# Mutational analysis of a nanobody against a RelE/StbE family toxin

Target, a bacterial addiction module toxin of the RelE/StbE family: MTAYKFVTTTTFDKEFKKLDKNVQKIIAKYIKSNLINSTNPFLKGKALTANLKGIWRYRIMNYRLLVEIKEEKFIIKALSIGHRREIYNLK

Starting nanobody (VHH): EVQLVESGGGLVQAGGSLRLSCAASGFTGKIGPATWYRQAPGKEREWVAAINSLDITKYADSVKGRFTISRDNSKNTVYLQMNSLKPEDTAVYYCNVVIVDPYDEPHEYWGQGTQVTVSS

This is the structural model for those sequences.
């Protein structure tokens, strides 16, 4: 059974470290439960428009996690994390 | 050329402990997610422990509480501390890492494996 690997970026790391410690724990728990070694990362995510090929969004309470899912490599690449009011979404 | 060298396997009696190491070299950038897999004779390969660059860890149910994954970024090395070993832990253990470089796409690499044998 092929499982997806969760890879972070420099941008995501900086944004994550700025969050309150309690928020970091909530987001880390979500990532652990749903994304690390996931066999179906699409289940709880929402694909953005077709113009952003492979770009998905997860909702974690009032926060949004933006990722690229590279299906051919079984990699989830975390692009950005932020409060829903502070993160730009595609309309 | 990226190289992963696993070590620390061997023969141990049930209840014993082993520490596996996976040393990565030959790259620029950093180790991203690292995962230990194992494969017993006649069985499919399965993951047992994972850690990412934020030190978020995940364990298979069969090893929770007994195995601990960790990493030392200064040595580009990932570890698996295996305690309270059982005969059913007997397998070849493989290190898997994704190397992250600001100028390249992430790329997955495998080690050659190290044998762990747990006798009753």
């Amino acid at each position: 059974m092929t499982a997806y690997k969760f890879v972070t970026t420099t941008t995501f790391d900086k944004e994550f470290k700025k969050l309150d410690k309690n928020v970091q724990k909530i987001i880390a728990k979500y990532i652990k439960s749903n994304l690390i070694n996931s066999t179906n990362p699409f289940l709880k995510g929402k694909a953005l428009t077709a113009n952003l090929k492979g770009i998905w969004r997860y909702r974690i309470m009032n926060y949004r996690l933006l990722v690229e899912i590279k299906e051919e490599k079984f990699i989830i690449k975390a692009l950005s994390i932020g409060h829903r009011r502070e993160i730009y979404n595609l309309k | 050329e990226v190289q992963l060298v696993e070590s620390g396997g061997g023969l141990v009696q049930a209840g014993g402990s082993l520490r596996l190491s996976c040393a990565a070299s030959g790259f620029t950038g950093k180790i991203g997610p690292a995962t230990w897999y194992r494969q017993a004779p006649g069985k499919e390969r399965e993951w047992v422990a994972a850690i990412n660059s934020l030190d978020i860890t995940k364990y298979a149910d069969s090893v929770k509480g007994r195995f601990t994954i960790s990493r030392d970024n200064s040595k580009n090395t990932v570890y698996l501390q295996m305690n309270s070993l059982k005969p059913e832990d007997t397998a070849v253990y493989y290190c898997n890492v994704v190397i992250v470089d600001p100028y390249d796409e992430p790329h997955e690499y495998w080690g050659q494996g190290t044998q762990v044998t747990v006798s009753s």

The site combines a strand face (target K5 to T8), nearby lysines such as K70, and a helical region that includes F12, F16, A28, I31 and K32. The binder's CDR1 and CDR3 meet the strands, while CDR2 reaches the helices and the loop residue I36. Both chains are numbered sequentially, not by an antibody scheme.

All structures and binding effects are computed rather than measured. Each variant is built on the running best, initially the starting nanobody, and its mutations are kept only if predicted binding improves.

## 1. L54→W

Binder L54, in CDR2, rests against target T8, F12 and F16. Provided L54→W is present, the binder's hold on the target is predicted to loosen sharply. No reliable binding arrangement emerges, so new contacts cannot be assigned. The larger indole ring may be hard to accommodate in this background.

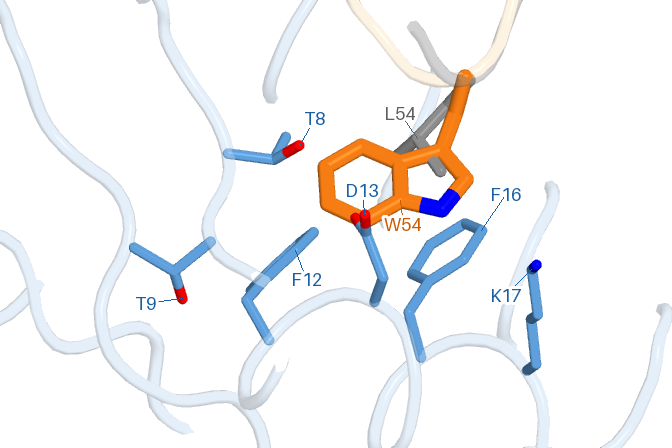
L54→W overlaid on the earlier pose near target T8, F12 and F16, with the old side chain gray, the new one orange and target residues blue. Here and below, any dashes link polar atoms that lie close in one sampled model; some don't hold up in repeat predictions, and the text doesn't count them.

## 2. P33→V + E105→Q

Binder P33 (CDR1) contacts target V7, and E105 (CDR3) forms a salt bridge with target K70. With both mutations on the binder, predicted affinity roughly matches the running best. The nanobody docks differently, however, with V33 against target L52 and Q105 hydrogen-bonded to the target G45 backbone. The tie therefore says little about either mutation at the original site.

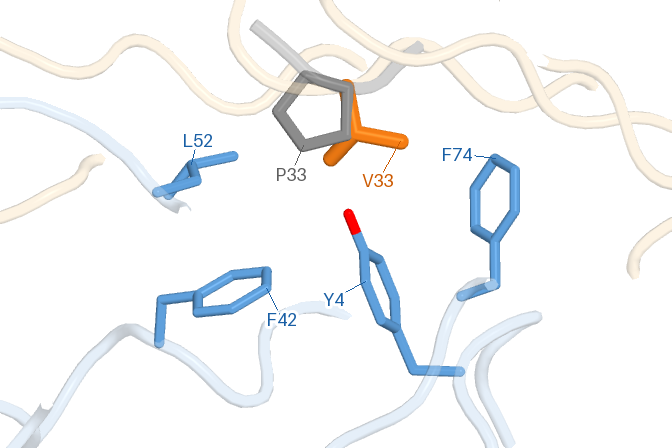
P33→V near target Y4, F42, L52 and F74, with the old binder overlaid on the new pose.

## 3. T57→N + E105→Y

Binder T57 (CDR2) only grazes target K32, while E105 pairs with target K70. It would seem that T57→N + E105→Y leaves predicted affinity far lower. The complex is too uncertain to interpret. A bulky neutral ring may suit the target's lysines poorly, but the two mutations cannot be separated.

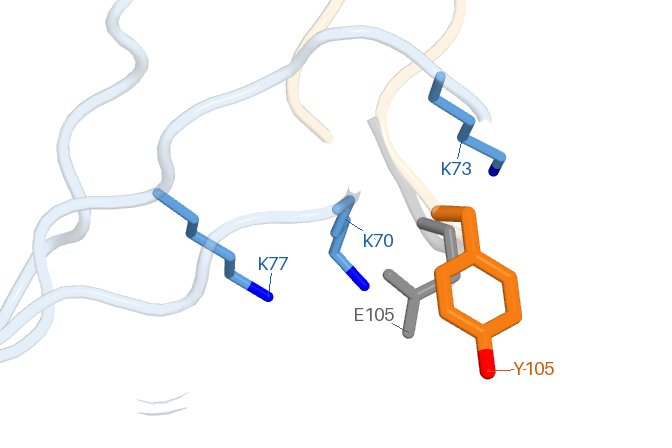
E105→Y overlaid on the earlier pose near target K70, K73 and K77.

## 4. P33→N + E108→D

Binder P33 lies against target V7, and E108 (CDR3) forms a salt bridge with target K5. For this variant, the computed binding result is a large gain, and it becomes the running best.

N33 keeps the V7 contact and adds a hydrogen bond to the target F6 backbone, while D108 preserves the salt bridge. Binder K30 gains a salt bridge with target D13, although I56 loses contact with target I31 and K32. Replacing the rigid proline may let CDR1 settle against the strand, but the shorter acid could also contribute.

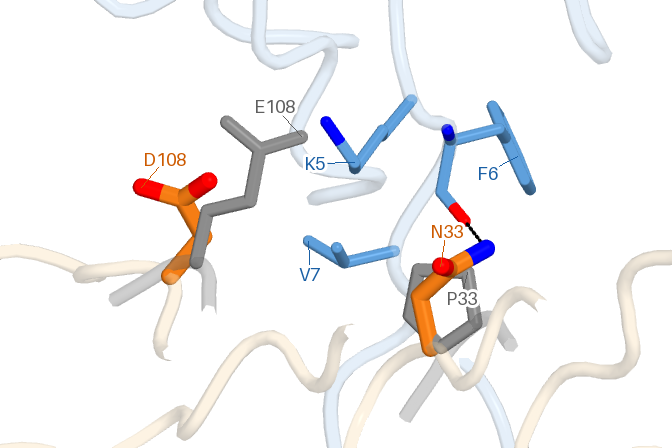
P33→N + E108→D near target K5, F6 and V7.

## 5. S53→D + V100→I

Binder S53 (CDR2) hydrogen-bonds to target T8 and D13, and V100 (CDR3) touches target V7. Provided both mutations are present, the binder's hold is expected to weaken greatly. The variant finds no dependable placement. An aspartate beside target D13 would plausibly be repelled, though crowding by isoleucine remains possible.

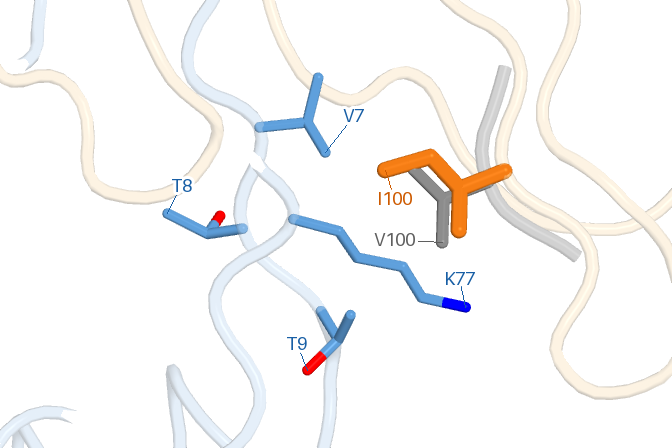
V100→I overlaid on the earlier pose near target V7, T8, T9 and K77.

## 6. N33→S + V98→I

Binder N33 engages the target F6 backbone and V7, while V98 (CDR3) sits against target K5, V7 and I75. With N33→S + V98→I on the binder, predicted affinity falls far below the running best. The docking is unresolved. Serine may not reach the backbone, or isoleucine may overfill a snug position.

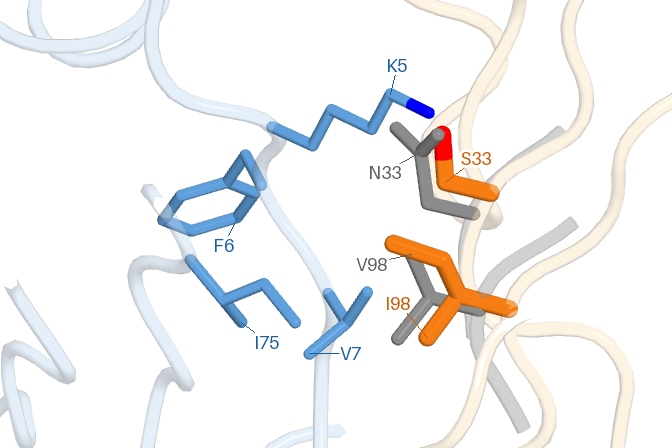
N33→S + V98→I near target K5, F6, V7 and I75.

## 7. L54→W

In the current background, binder L54 contacts target F12, D13, F16 and K17. It would seem that L54→W leaves modelled affinity lower. This time the complex is interpretable: W54 hydrogen-bonds to D13 and lies against D13, F16 and K17, but no longer reaches F12.

Binder I56 gains contact with target K32 and I36, while binder K30, N33 and N52 lose contacts with target T9, V7 and T8, respectively. Fitting the ring may come at the expense of the strand side.

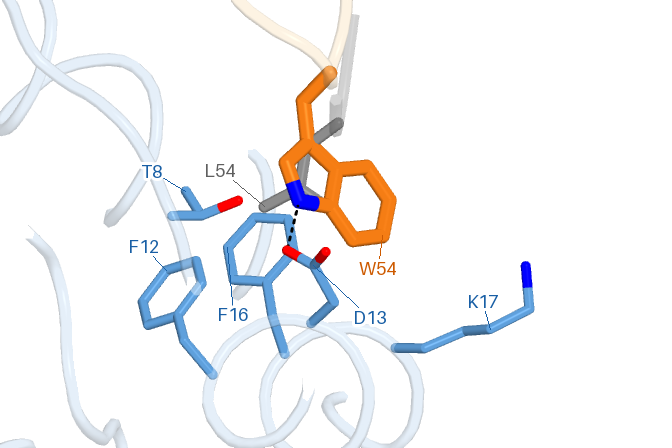
L54→W near target F12, D13, F16 and K17.

## 8. I56→Y + K58→L

In CDR2, I56 touches target A28, and K58 lies along target K32 and I36, hydrogen-bonding to their backbones. When binding is computed for this variant, the result is a large loss relative to the running best. No credible complex is obtained. Leucine's side chain cannot donate those hydrogen bonds, and tyrosine may be too large beside the helix. Either could be responsible.

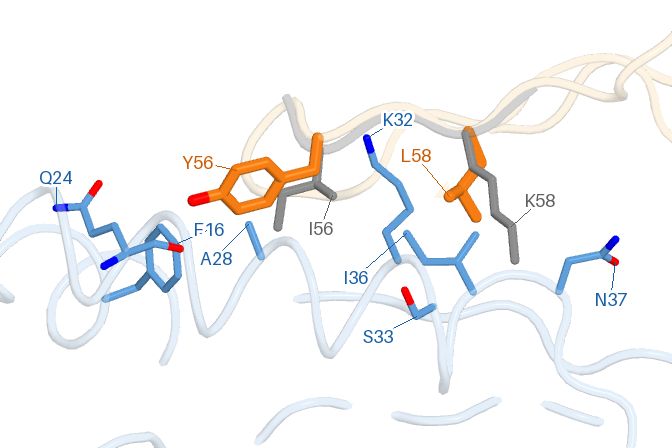
I56→Y + K58→L overlaid on the earlier pose near target A28, K32 and I36.

## 9. T35→D + L54→Y

Binder T35 (CDR1) makes marginal contact with target K5, and L54 meets target F12, D13, F16 and K17. Provided both mutations are present, the binder's hold is predicted to loosen.

D35 forms a salt bridge with K5, and Y54 hydrogen-bonds to D13 while touching target T8 and F16. However, binder N33 loses both its bond to the target F6 backbone and its V7 contact. As in variant 7, the new polar interactions may not repay the disturbance along the strand.

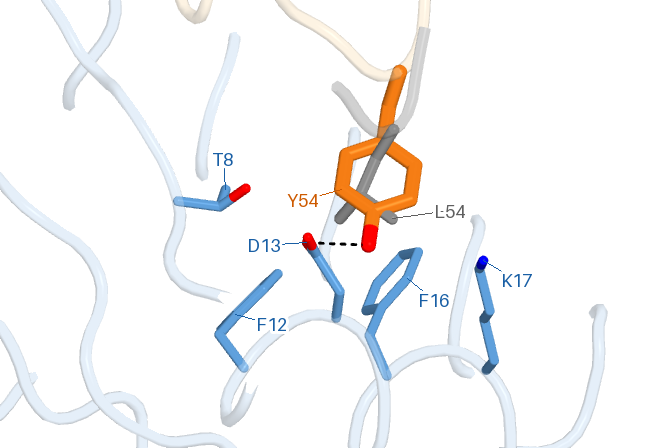
L54→Y near target T8, F12, D13 and F16.

## 10. V100→T

Binder V100 rests on target V7. With V100→T on the binder, predicted affinity increases, and this variant becomes the running best.

T100, similar in shape but more polar, keeps the V7 contact and shows no new hydrogen bond. Elsewhere, binder N33 trades target V7 for K5, binder L54 and I56 regain target T8 and I31, and binder K30 and N52 lose target T9 and T8. A subtle reseating may be responsible, but the contacts give no clear explanation.

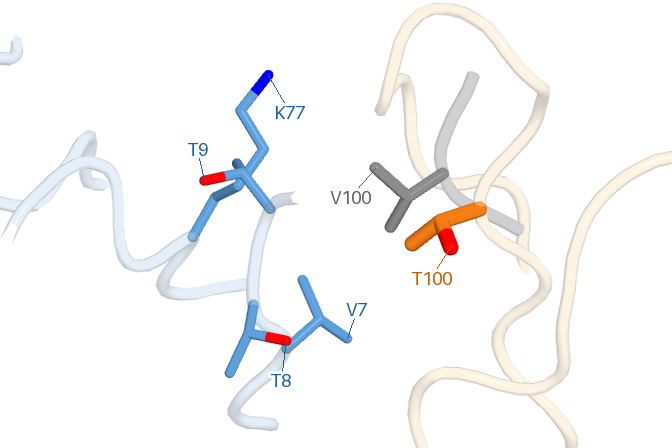
V100→T near target V7, T8, T9 and K77.

## 11. T100→M + E105→D

Binder T100 contacts target V7, and E105 now forms salt bridges with target K70, K73 and K77. It would seem that T100→M + E105→D leaves computed affinity much lower.

The binder shifts, placing M100 against target L52 and W56 and leaving D105 only brushing target K46. Binder L54 and I56 lose target F12 and I31. Methionine may be too long for the original spot, or aspartate too short for the lysine cluster.

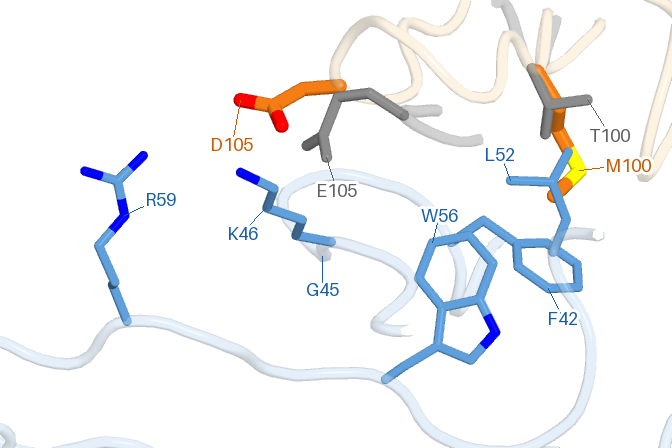
T100→M + E105→D near target K46, L52 and W56, with the old binder overlaid on the new pose.

## 12. G32→V

Binder G32 (CDR1) has only faint contact with target F6 and V7. For the G32→V variant, the predicted binding result is approximate parity with the running best.

V32 settles against V7, and binder S53 and L54 pick up target D13. Meanwhile, binder L54, I56 and V98 lose target T8, K32 and I75, respectively. The gains and losses appear to cancel.

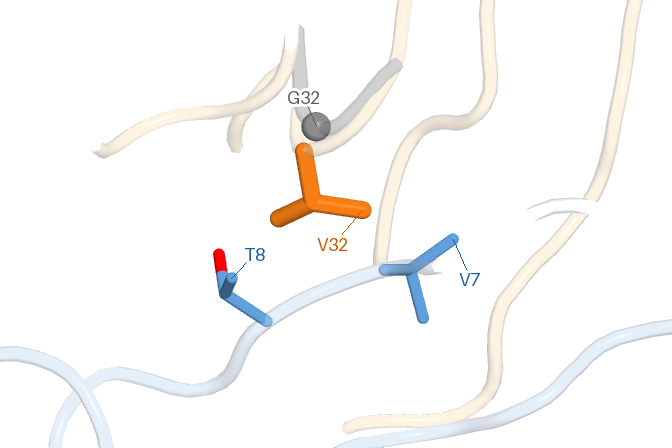
G32→V near target V7 and T8.

## 13. L54→W + D108→E

Binder L54 now touches target T8, F12 and F16, while D108 has no persistent partner. Provided both mutations are present, the binder's hold is predicted to tighten, and the pair is carried forward.

W54 hydrogen-bonds to target D13 and lies against D13, F16 and K17. The longer E108 restores the salt bridge with target K5. Tryptophan makes the same contacts as in variant 7, which lost ground, so the difference presumably comes from E108, T100 or their combination with the ring.

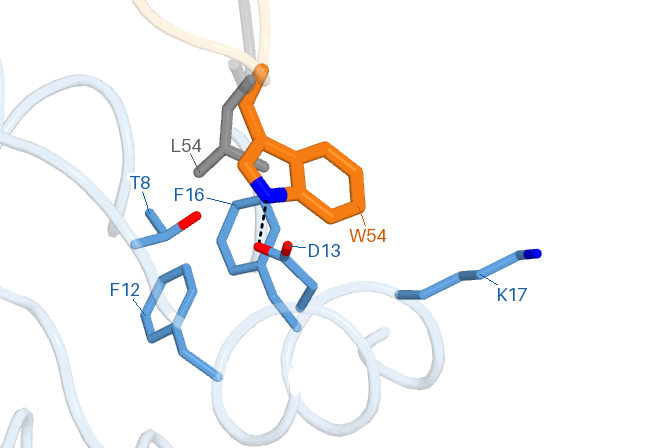
L54→W near target T8, D13, F16 and K17.

## 14. T100→L + E105→Q

Binder T100 touches target V7, and E105 pairs with target K70 and K77. With T100→L + E105→Q on the binder, predicted affinity is about level with the running best. L100 keeps the V7 contact, while Q105 only skims the two lysines. Those salt bridges seem dispensable here, unless leucine compensates for their loss.

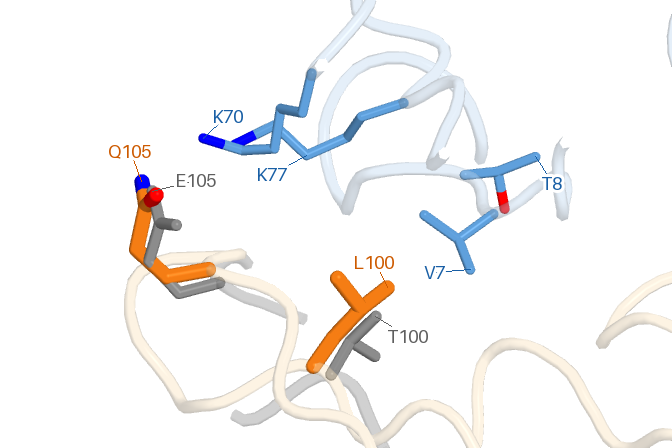
T100→L + E105→Q near target V7, K70 and K77.

## 15. K58→D + E105→P

Binder K58 hydrogen-bonds to the backbone of target K32 and I36, and E105 bridges to target K70 and K77. It would seem that K58→D + E105→P leaves predicted affinity far lower. The binder's position cannot be established. Aspartate is a poor partner for backbone carbonyls, and proline may distort CDR3, so either mutation could account for the loss.

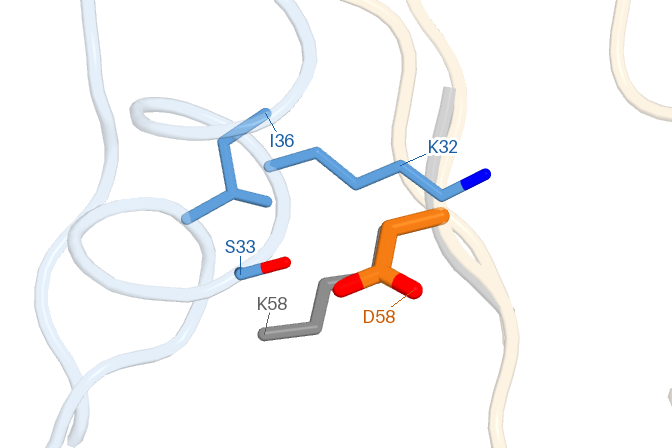
K58→D overlaid on the earlier pose near target K32, S33 and I36.

## 16. W54→R + N96→Y

Binder W54 engages target D13, F16 and K17, while N96 (CDR3) is only lightly in contact with target K5. Computed binding for this variant shows a large loss relative to the running best. No trustworthy docking results. Arginine could pair with D13 but may fare badly beside F16 and K17, and tyrosine may crowd K5.

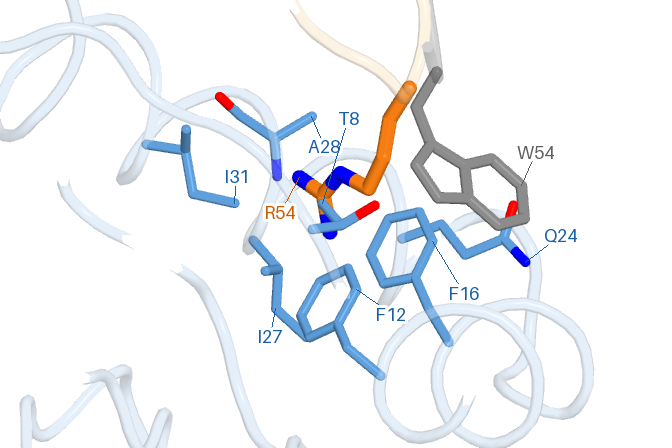
W54→R overlaid on the earlier pose near target T8, F12, F16 and I31.

## 17. N33→A + T100→V

Binder N33 touches target K5 and hydrogen-bonds to the F6 backbone, and T100 contacts target V7. Provided both mutations are present, the binder's hold is expected to stay about the same.

A33 makes little contact, and V100 stays on V7. Binder K30 gains hydrogen bonds to target T8 as S53 loses its own, and binder T35 closes on K5. This sequence differs from variant 1 only in having alanine rather than proline at position 33, yet fares far better. Removing that proline may therefore matter more than adding asparagine's hydrogen bond.

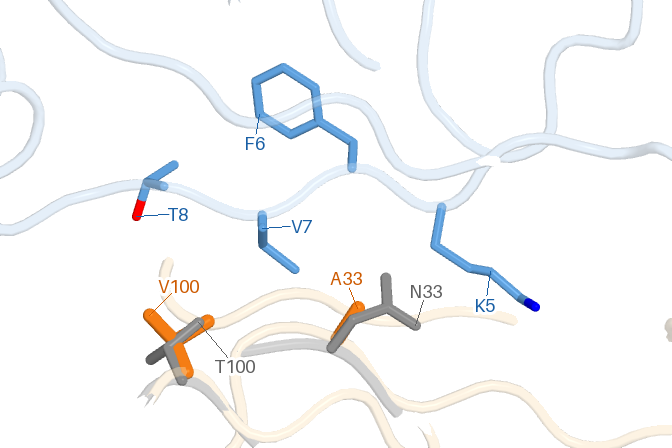
N33→A + T100→V near target K5, F6, V7 and T8.

## 18. T35→R

Binder T35 sits at the edge of contact with target K5. With T35→R on the binder, predicted affinity drops far below the running best.

R35 hydrogen-bonds to target N37 and the backbone of target A3 and Y4, but brings its positive charge close to K5. Binder framework residue Y37 loses its hydrogen bond and packing with K5, and W54 moves from target D13 toward T8, F12 and I31. Repulsion and crowding at K5 probably outweigh the new bonds.

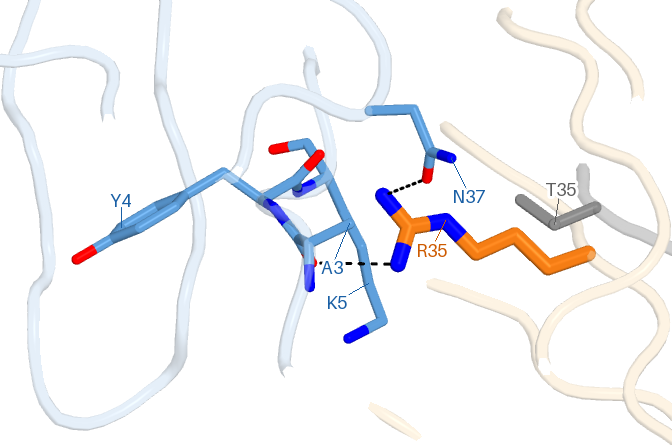
T35→R near target A3, Y4, K5 and N37.

## Final design and target preferences

The best design overall is variant 13, which carries P33→N + L54→W + V100→T, with position 108 back at its original glutamate. Its modelled interface is confident, and its predicted binding is far stronger than that of the starting nanobody.

Final sequence: EVQLVESGGGLVQAGGSLRLSCAASGFTGKIGNATWYRQAPGKEREWVAAINSWDITKYADSVKGRFTISRDNSKNTVYLQMNSLKPEDTAVYYCNVVITDPYDEPHEYWGQGTQVTVSS

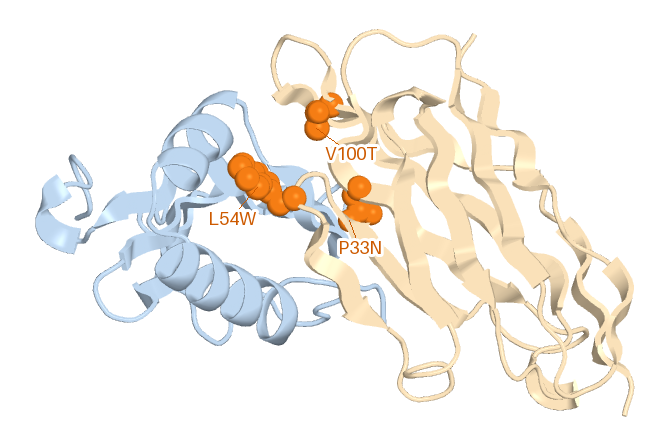
The final complex, with the target pale blue, the binder pale orange and side chains that differ from the start as orange spheres.

Along the target strand, the predictions favor asparagine or alanine over proline at binder position 33, with V98 and a modest side chain such as threonine at 100 covering target V7. Target K5 is held by binder Y37 and E108. Arginine at binder position 35 should be avoided, and aspartate there, tested only with L54→Y, shows no benefit.

On the helical side, the predictions favor keeping binder K30 opposite target D13, a small hydrogen-bonding S53 at target T8, an aliphatic I56 against target A28 and I31, and K58 at the backbone of target K32 and I36. Both replacements of K58 accompany large predicted losses, although neither is tested alone. Tryptophan at binder position 54 suits target D13, F16 and K17, but only in the right background.

In CDR3, binder D104 meets target T9 and T10, P106 rests against target K70 and I75, and E105 pairs with target K70 and K77. Glutamine is tolerated at 105, whereas tyrosine, aspartate and proline appear only in double mutants with much weaker predicted binding. Overall, the predictions favor side chains that let the binder sit on the strand and helices together, and disfavor added contacts that cost it either surface.